Side-chain changes in a nanobody against a Naasia lichenicola oxidoreductase

Target, a deazaflavin-dependent oxidoreductase of the nitroreductase family (possibly a single domain of it): MDATDDGQPDQLQFNAQVIEQFRAGGEVQGLHRERLVLLTTTGRRSGEQITAPMMFHLDGGVPVVIASNMGALAHPGWFLNLEADPEVTVELPDKAYRSRAVVLDGAEYDRVWADVTRDSPFFLEHQAQTPRRIPLVSLPAL

Starting nanobody: EVQLVESGGGVVQPGGSLRLSCVASRITLSGRIMAWYRQTPGNQRDWLATIDKLFFTSYADSVKGRFTVSRDNAKNTVYLQMNSLRPEDTALYYCRDLFEGYWGQGTLVTVSS

Structure prediction before any mutation:
């Protein structure tokens, strides 16, 4: 599941239920808990902590999140937030930690993009729908 | 405008089968997690099945083994195959996009002798 700022009215309540169920340590109804991460960023305008559930890719054991926003023209809000303040909190199924998010570039971007799109080919469709280069964000532990 | 349109509902006898379809327009389903729900009068919508962007599936206990969710991204369509139908499966069936939270208008399934 990927969070969005532009969801329908009841989507915020749905996302809050996902977060609550994930943090409780049990089943996340309708979703595979082991495939989710909670990413908490600082809102670039509000200064508030904003938590978004999303799926992640592993690169050498380090979570990577993909700011595809389903191929939309705009970056997702969580990406804009971490661009302004890269200090984030990462909650995986079995651990939580602080990260200084790293937006990948150059050869590292190309390498990880190849791995991500091999495992999840739909990202190629998303990239084809937008002129922006879809960001890849690595979330190493501090 | 974004639309999810369910079809394939109808009247069927107990033990029968139906296949529901959910066709999307103005959004691409590839990369989205899609789910099926149902609703009886006076009750909230109950989750039934989810299919994720990599085709992994999950089912509510009440339908596990009888219902199968699938997707055809080229046709922008999600399906629900319903087998061994029971009278308690009578409901309005909805598909939902879990990224933005779009709902279809529903298709009615009636299981009755």
């Amino acid at each position: 599941m990927d969070a969005t700022d532009d969801g329908q009215p009841d989507q915020l309540q749905f996302n809050a239920q996902v977060i609550e169920q994930f943090r409780a340590g049990g089943e996340v109804q309708g979703l595979h808990r082991e495939r989710l991460v909670l990413l908490t960023t600082t809102g670039r305008r509000s200064g508030e902590q904003i938590t978004a559930p999303m799926m992640f890719h592993l690169d050498g054991g380090v979570p990577v999140v993909i700011a595809s926003n389903m191929g939309a023209l705009a970056h997702p809000g969580w990406f804009l937030n971490l661009e302004a303040d890269p200090e984030v909190t990462v909650e995986l199924p079995d651990k939580a930690y602080r990260s200084r998010a790293v937006v990948l570039d150059g050869a590292e971007y190309d390498r990880v993009w190849a791995d991500v799109t091999r495992d999840s080919p739909f990202f190629l469709e998303h990239q084809a729908q937008t002129p922006r280069r879809i960001p890849l964000v690595s979330l190493p532990a501090l | 405008e974004v639309q999810l349109v369910e079809s394939g509902g109808g009247v069927v006898q107990p033990g029968g089968s139906l296949r529901l379809s959910c066709v999307a327009s103005r959004i691409t389903l590839s990369g989205r997690i899609m789910a099926w729900y149902r609703q009886t009068p006076g009750n909230q919508r109950d989750w039934l099945a989810t299919i994720d962007k990599l085709f992994f599936t999950s089912y509510a206990d009440s339908v596990k083994g009888r219902f199968t969710v699938s997707r055809d991204n080229a046709k922008n369509t999600v399906y629900l195959q319903m087998n061994s139908l029971r009278p308690e499966d009578t409901a309005l069936y909805y598909c939902r996009d879990l990224f933005e939270g779009y709902w279809g208008q529903g298709t009615l399934v009636t299981v009755s002798s």

The site combined helical target residues (D10, Q11, F14, R35, F122, E125 and H126) with loops at Q29 to H32 and N69 to M70. Binder CDR1 lay near target E125 and M70, CDR2 near R35 and F122, and CDR3 near Q11 and F14. Residues are numbered sequentially along each chain, not by an antibody scheme. No binder was made or tested; all structures and binding effects are predictions. Each mutant was compared with the current lead, initially the starting nanobody.

Carrying F56Y in CDR2, the binder was predicted to bind more weakly than the current lead. Both rings rested against target R35, and the added hydroxyl found no partner. Elsewhere, contacts with target M1 and D2 disappeared, including a salt bridge from binder K53, although the link to this change was unclear.

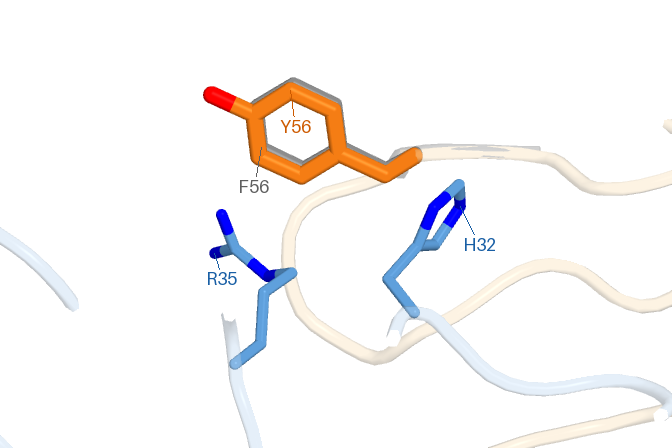
F56Y near target H32 and R35, with the old side chain in gray, the new one in orange and target residues in blue. Dashes in these pictures mark polar contacts in a single prediction; a bond that most other predictions lack is treated as absent in the text.

Swapping in I33V in CDR1 gave a weaker binder in the model. Isoleucine had lain against target M1 and L31, whereas valine, one carbon smaller, only grazed L31. Reduced nonpolar contact, together with loss of the salt bridge to target D2, may have outweighed new hydrogen bonds elsewhere.

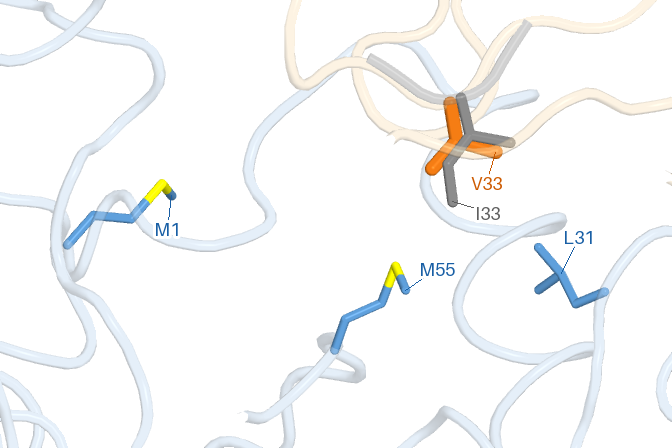
I33V with target M1, L31 and M55.

For L98V in CDR3, the prediction was a large setback. Valine kept both the backbone hydrogen bond to target Q11 and the contact with F14, so its own contacts did not explain the drop. The losses lay elsewhere, at target M1, D2 and F122.

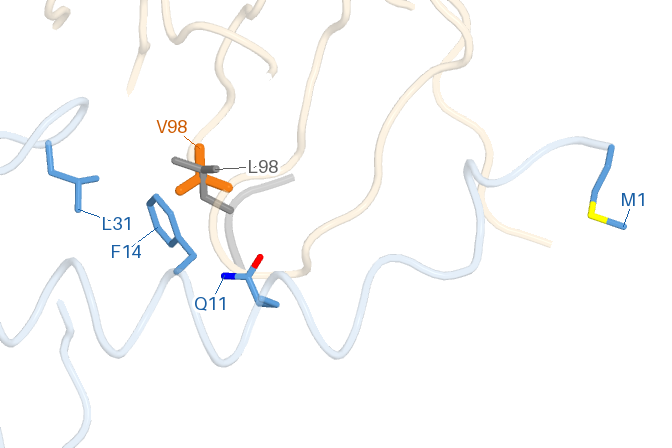
L98V with target M1, Q11, F14 and L31.

According to the model, S30Y+G31F+K53Y likely diminished binding greatly, and no reliable pose emerged. In CDR1, binder S30 had hydrogen-bonded to target E125 and, through backbone, to H126, while binder G31 sat near M70 and F122. Binder K53 in CDR2 had touched target M55 and F122. The aromatic rings may have crowded this surface, but their effects could not be separated.

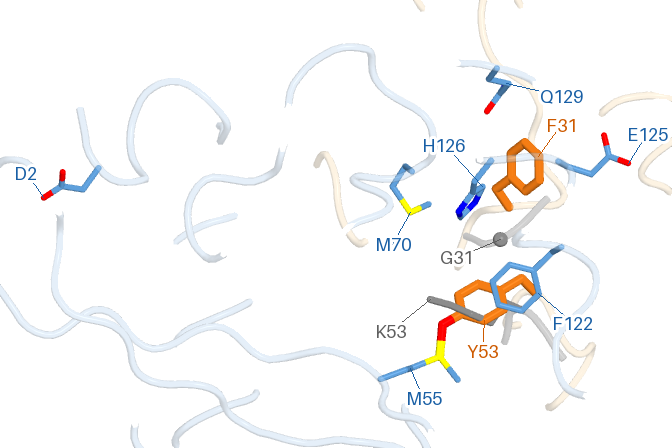
G31F and K53Y with target D2, M55, M70, F122, E125, H126 and Q129.

The affinity of the T28I mutant was estimated to be higher than that of the current lead. This CDR1 threonine had only brushed target E125 and Q129, whereas isoleucine settled against Q129. Polar residues such as glutamine also offer methylene groups, which the larger nonpolar side chain probably covered. T28I was carried forward.

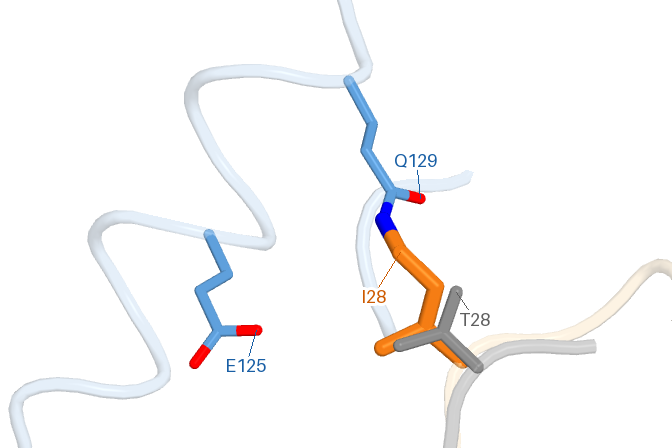
T28I with target E125 and Q129.

The T57I change in CDR2 sharply reduced predicted affinity. Threonine had formed a backbone hydrogen bond with target H32, but isoleucine held no lasting contact. The pose moved, and binder R96 lost its salt bridge to target D10. The side chain may therefore have influenced how the neighboring backbone met the target.

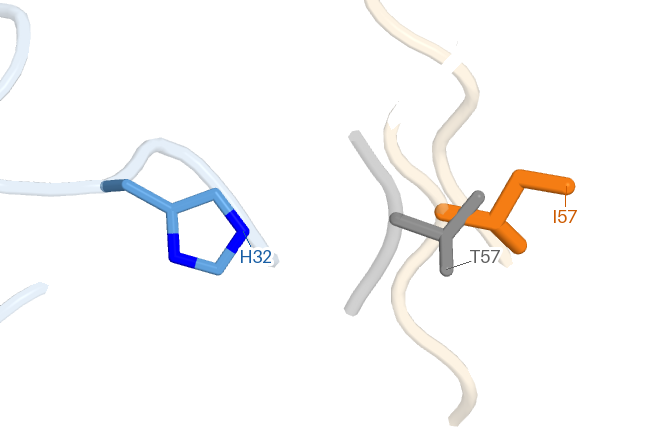
T57I beside target H32.

With T57S, the modelled interaction was weaker than that of the current lead. Serine retained a hydroxyl, yet the backbone bond to target H32 faded to a marginal contact. Since isoleucine had kept the branching and serine the hydroxyl, threonine's combination of the two appeared to suit this position best.

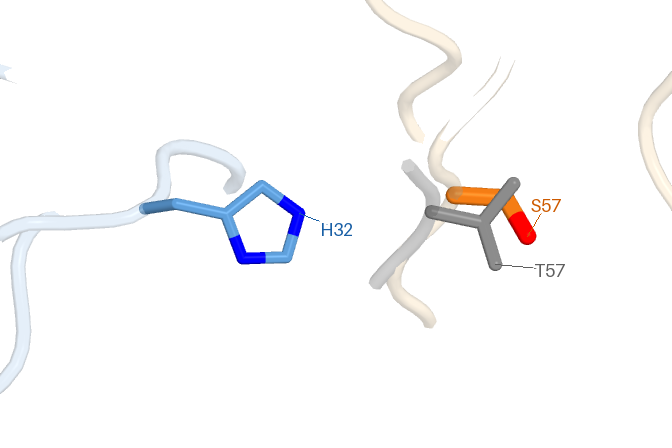
T57S beside target H32.

Introducing D52L+F99L+G101P produced a much weaker predicted binder with no dependable pose. Binder D52 in CDR2 had formed a salt bridge with target R35. In CDR3, F99 had contacted target D2, N69 and M70, and G101 had made a backbone hydrogen bond to Q11. Leucine has neither charge nor ring, and proline restricts the backbone and lacks an amide hydrogen, so any of the changes could have contributed.

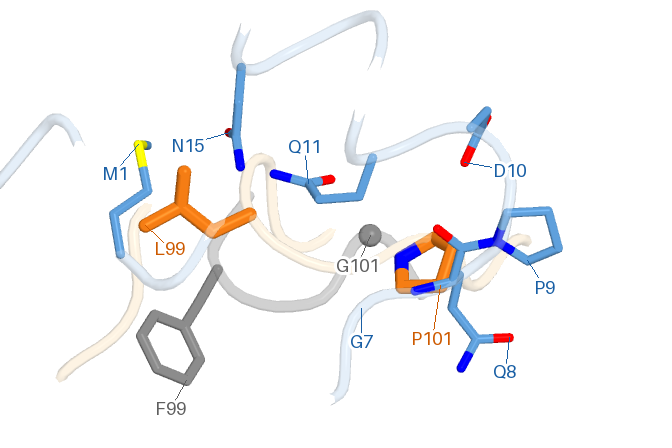
F99L and G101P, overlaid on the earlier design's pose, with target M1, G7, Q8, P9, D10, Q11 and N15.

The computed result for K53F+F56R+L98G was a major setback, again without a trustworthy pose. Arginine replaced the ring that had lain against target R35, possibly causing repulsion, and glycine removed the side chain that had met target F14. Phenylalanine also replaced the lysine beside target M55 and F122. No single cause could be assigned.

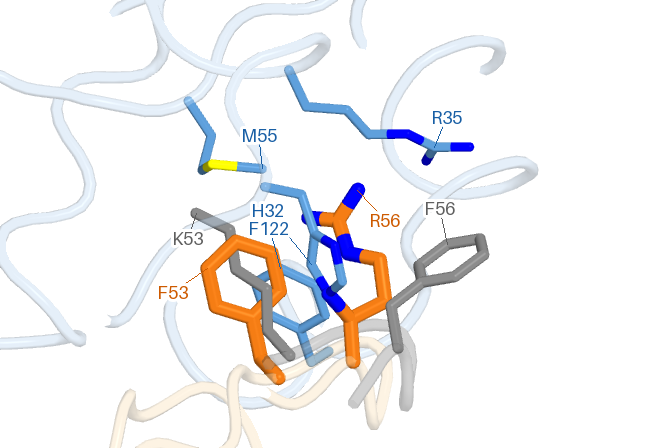
K53F and F56R with target H32, R35, M55 and F122.

The model indicated that I33V, now in the T28I background, likely weakened binding severely. Valine again made only faint contact with target L31. Binder L98 and F99 gained contact with that leucine, while F99 left target D2, N69 and M70, suggesting that the smaller side chain had let CDR3 rearrange.

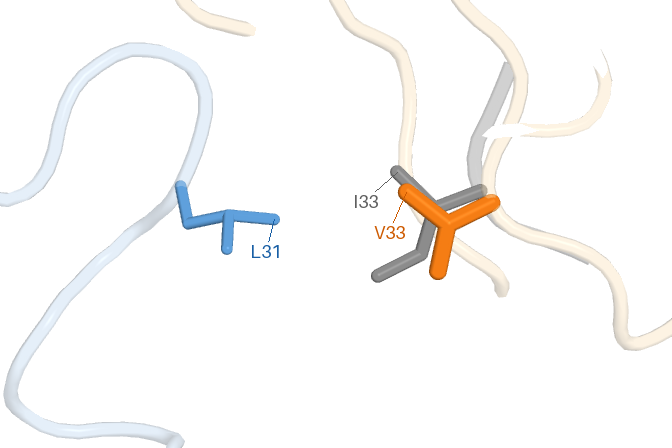
I33V beside target L31.

The D52F mutant's affinity was estimated to be far below that of the current lead, and its pose could not be placed with confidence. The change replaced the carboxylate paired with target R35 with a bulky, neutral ring. Lost charge pairing, crowding or both were plausible causes.

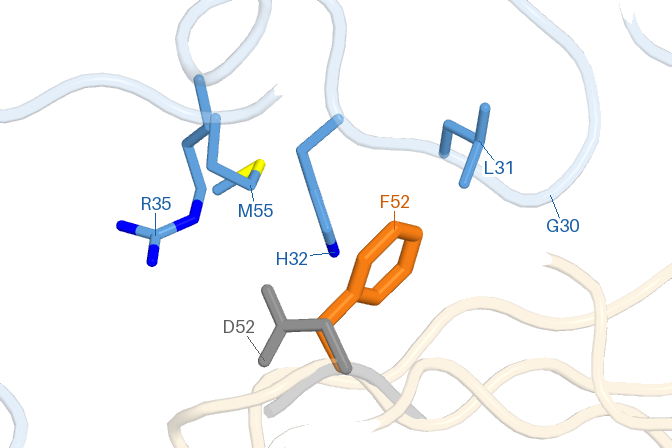
D52F, overlaid on the earlier design's pose, with target G30, L31, H32, R35 and M55.

The I28N change lowered predicted affinity. Asparagine formed a hydrogen bond to target E125 but gave up isoleucine's contact with Q129. As in the comparison with threonine, nonpolar contact seemed more valuable here, perhaps because a new hydrogen bond must first displace water.

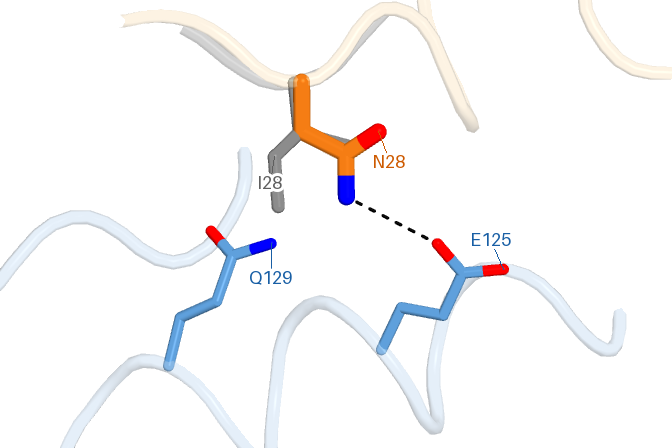
I28N with target E125 and Q129.

Carrying R32S+F56Y+R96L, the binder was expected to interact less strongly than the current lead. In CDR1, serine scarcely reached target M70, against which arginine had rested, and binder Y56 no longer lay on target R35. In CDR3, L96 kept contact with target F14 but lost the salt bridge to D10 and the hydrogen bond to Q11. The pose shifted, and new CDR1 contacts apparently did not compensate. Only F56Y had been examined alone.

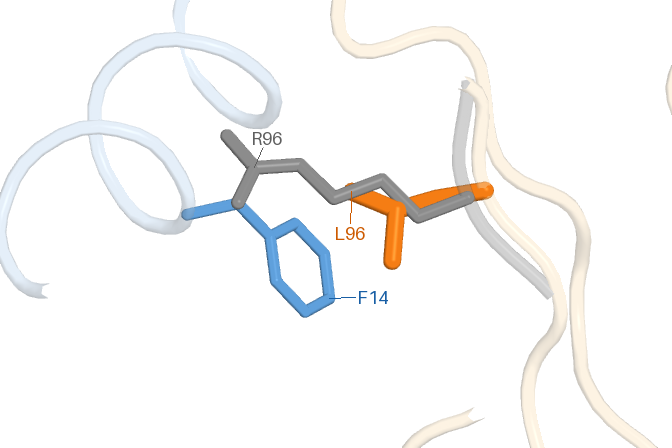
R96L beside target F14, with the old binder overlaid on the new pose.

Swapping in F99K left a far weaker binder in the model, with no well-defined pose. The ring had lain against target D2, N69 and M70. Although lysine could in principle pair with aspartate, its flexible, charged chain was probably a poor substitute for a broad nonpolar face.

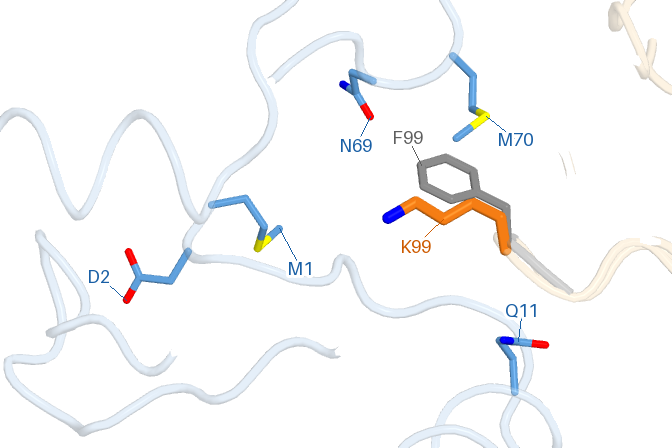
F99K with target M1, D2, Q11, N69 and M70.

For K53D, the prediction was an improvement. Lysine had touched target M55 and F122; aspartate kept the F122 contact and joined binder D52 in pairing with target R35. Reversing the charge near this arginine was the likeliest explanation. Binder I28, I33 and L54 gained contacts with target E125, M55 and R35, respectively, while binder F99 left target D2, N69 and M70. K53D was carried forward.

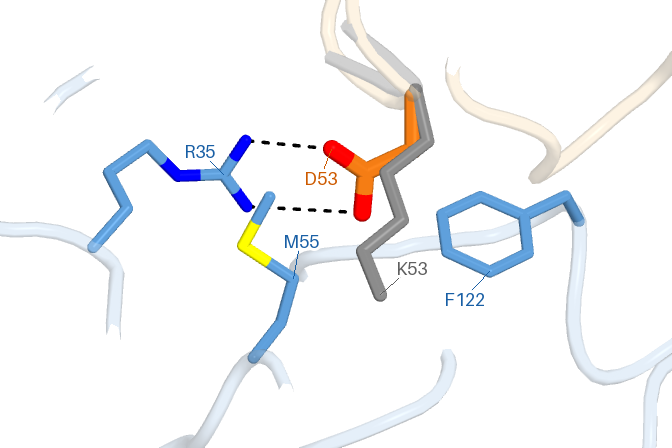
K53D with target R35, M55 and F122.

According to the model, I33V+L98F+E100Y likely enhanced binding. In CDR3, F98 kept the backbone bond to target Q11 and the L31 contact while exchanging F14 for V18, and binder W103 gained contact with F14. Binder E100 had hardly engaged the target, whereas Y100 lay against target D6 and M70, hydrogen-bonded to N69 and paired backbone to backbone with Q8. Binder V33 only skimmed target L31 and M55, having lost isoleucine's closer contact with M55. The new rings plausibly drove the gain, given the earlier results for I33V, but no change was isolated in this background. All three were carried forward.

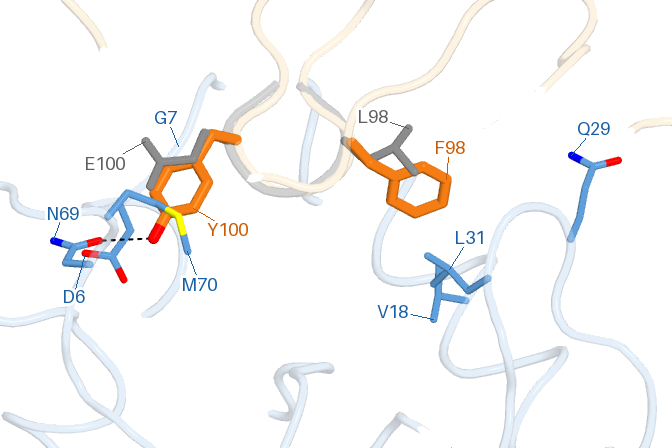
L98F and E100Y with target D6, G7, V18, Q29, L31, N69 and M70.

The estimated affinity of the F98Y mutant was close to that of the current lead. Tyrosine preserved the contacts with target Q11, V18 and L31 and added a hydrogen bond to the backbone of Q29. That bond may merely have repaid the cost of removing water from the hydroxyl. Phenylalanine was retained.

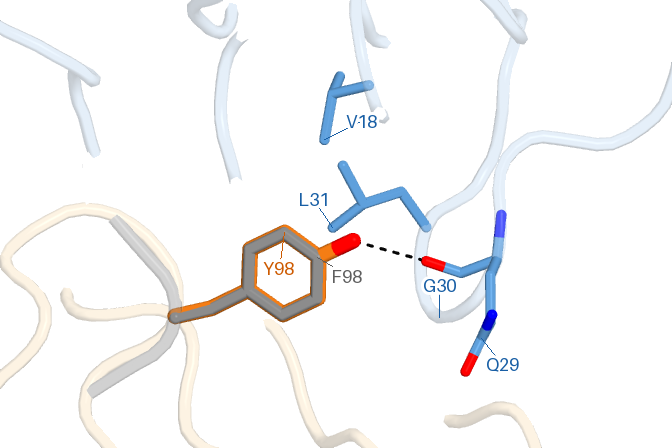
F98Y with target V18, Q29, G30 and L31.

The F99S change greatly reduced predicted affinity. By this stage the ring lay against target L31 and P53, whereas serine made only a glancing contact with Q11. Binder F98 also lost target V18, and Y100 lost D6 and the backbone bond to Q8. The ring thus appeared both to cover nonpolar surface and to support its CDR3 neighbors.

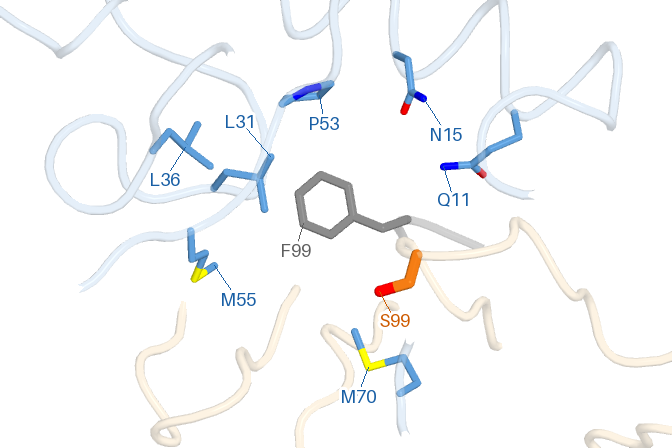
F99S with target Q11, N15, L31, L36, P53, M55 and M70.

The best design overall carried T28I+I33V+K53D+L98F+E100Y. It was predicted to bind far better than the starting nanobody, and its interface was modelled with confidence.

Final nanobody: EVQLVESGGGVVQPGGSLRLSCVASRIILSGRVMAWYRQTPGNQRDWLATIDDLFFTSYADSVKGRFTVSRDNAKNTVYLQMNSLRPEDTALYYCRDFFYGYWGQGTLVTVSS

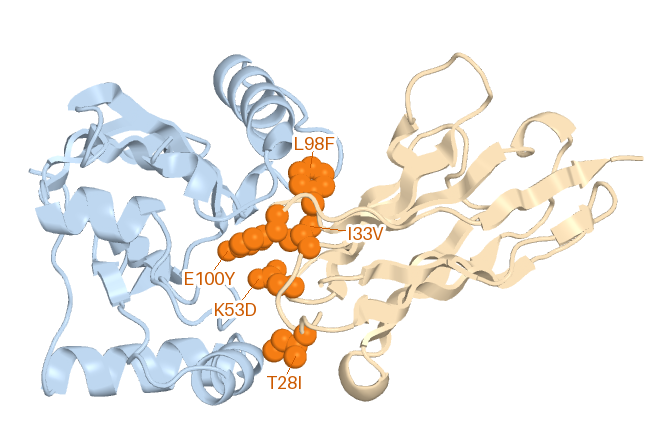
The final complex, with the target in pale blue, the binder in pale orange and side chains that differ from the start as orange spheres.

Overall, the predictions favored acidic residues at binder positions 52 and 53, facing target R35, with phenylalanine at 56 alongside. They favored isoleucine at 28 against the helix bearing target Q129, and threonine at 57 for the backbone bond to target H32. In CDR3 they favored phenylalanine at 99 against target L31 and P53. Phenylalanine or tyrosine at 98, by target V18 and L31, and tyrosine at 100, by target N69 and M70, also suited the site, though their advantage over the starting residues was seen only in combination. Binder S30, R32, R96 and G101 kept contacts with target E125, M70 and Q11 but were never varied alone.

The predictions disfavored a bulky neutral residue at binder position 52, serine or lysine at 99, isoleucine or serine at 57, valine at 98, and valine at 33 as a lone change. Adding a polar group for an extra hydrogen bond, at 28 or 98, brought no predicted gain.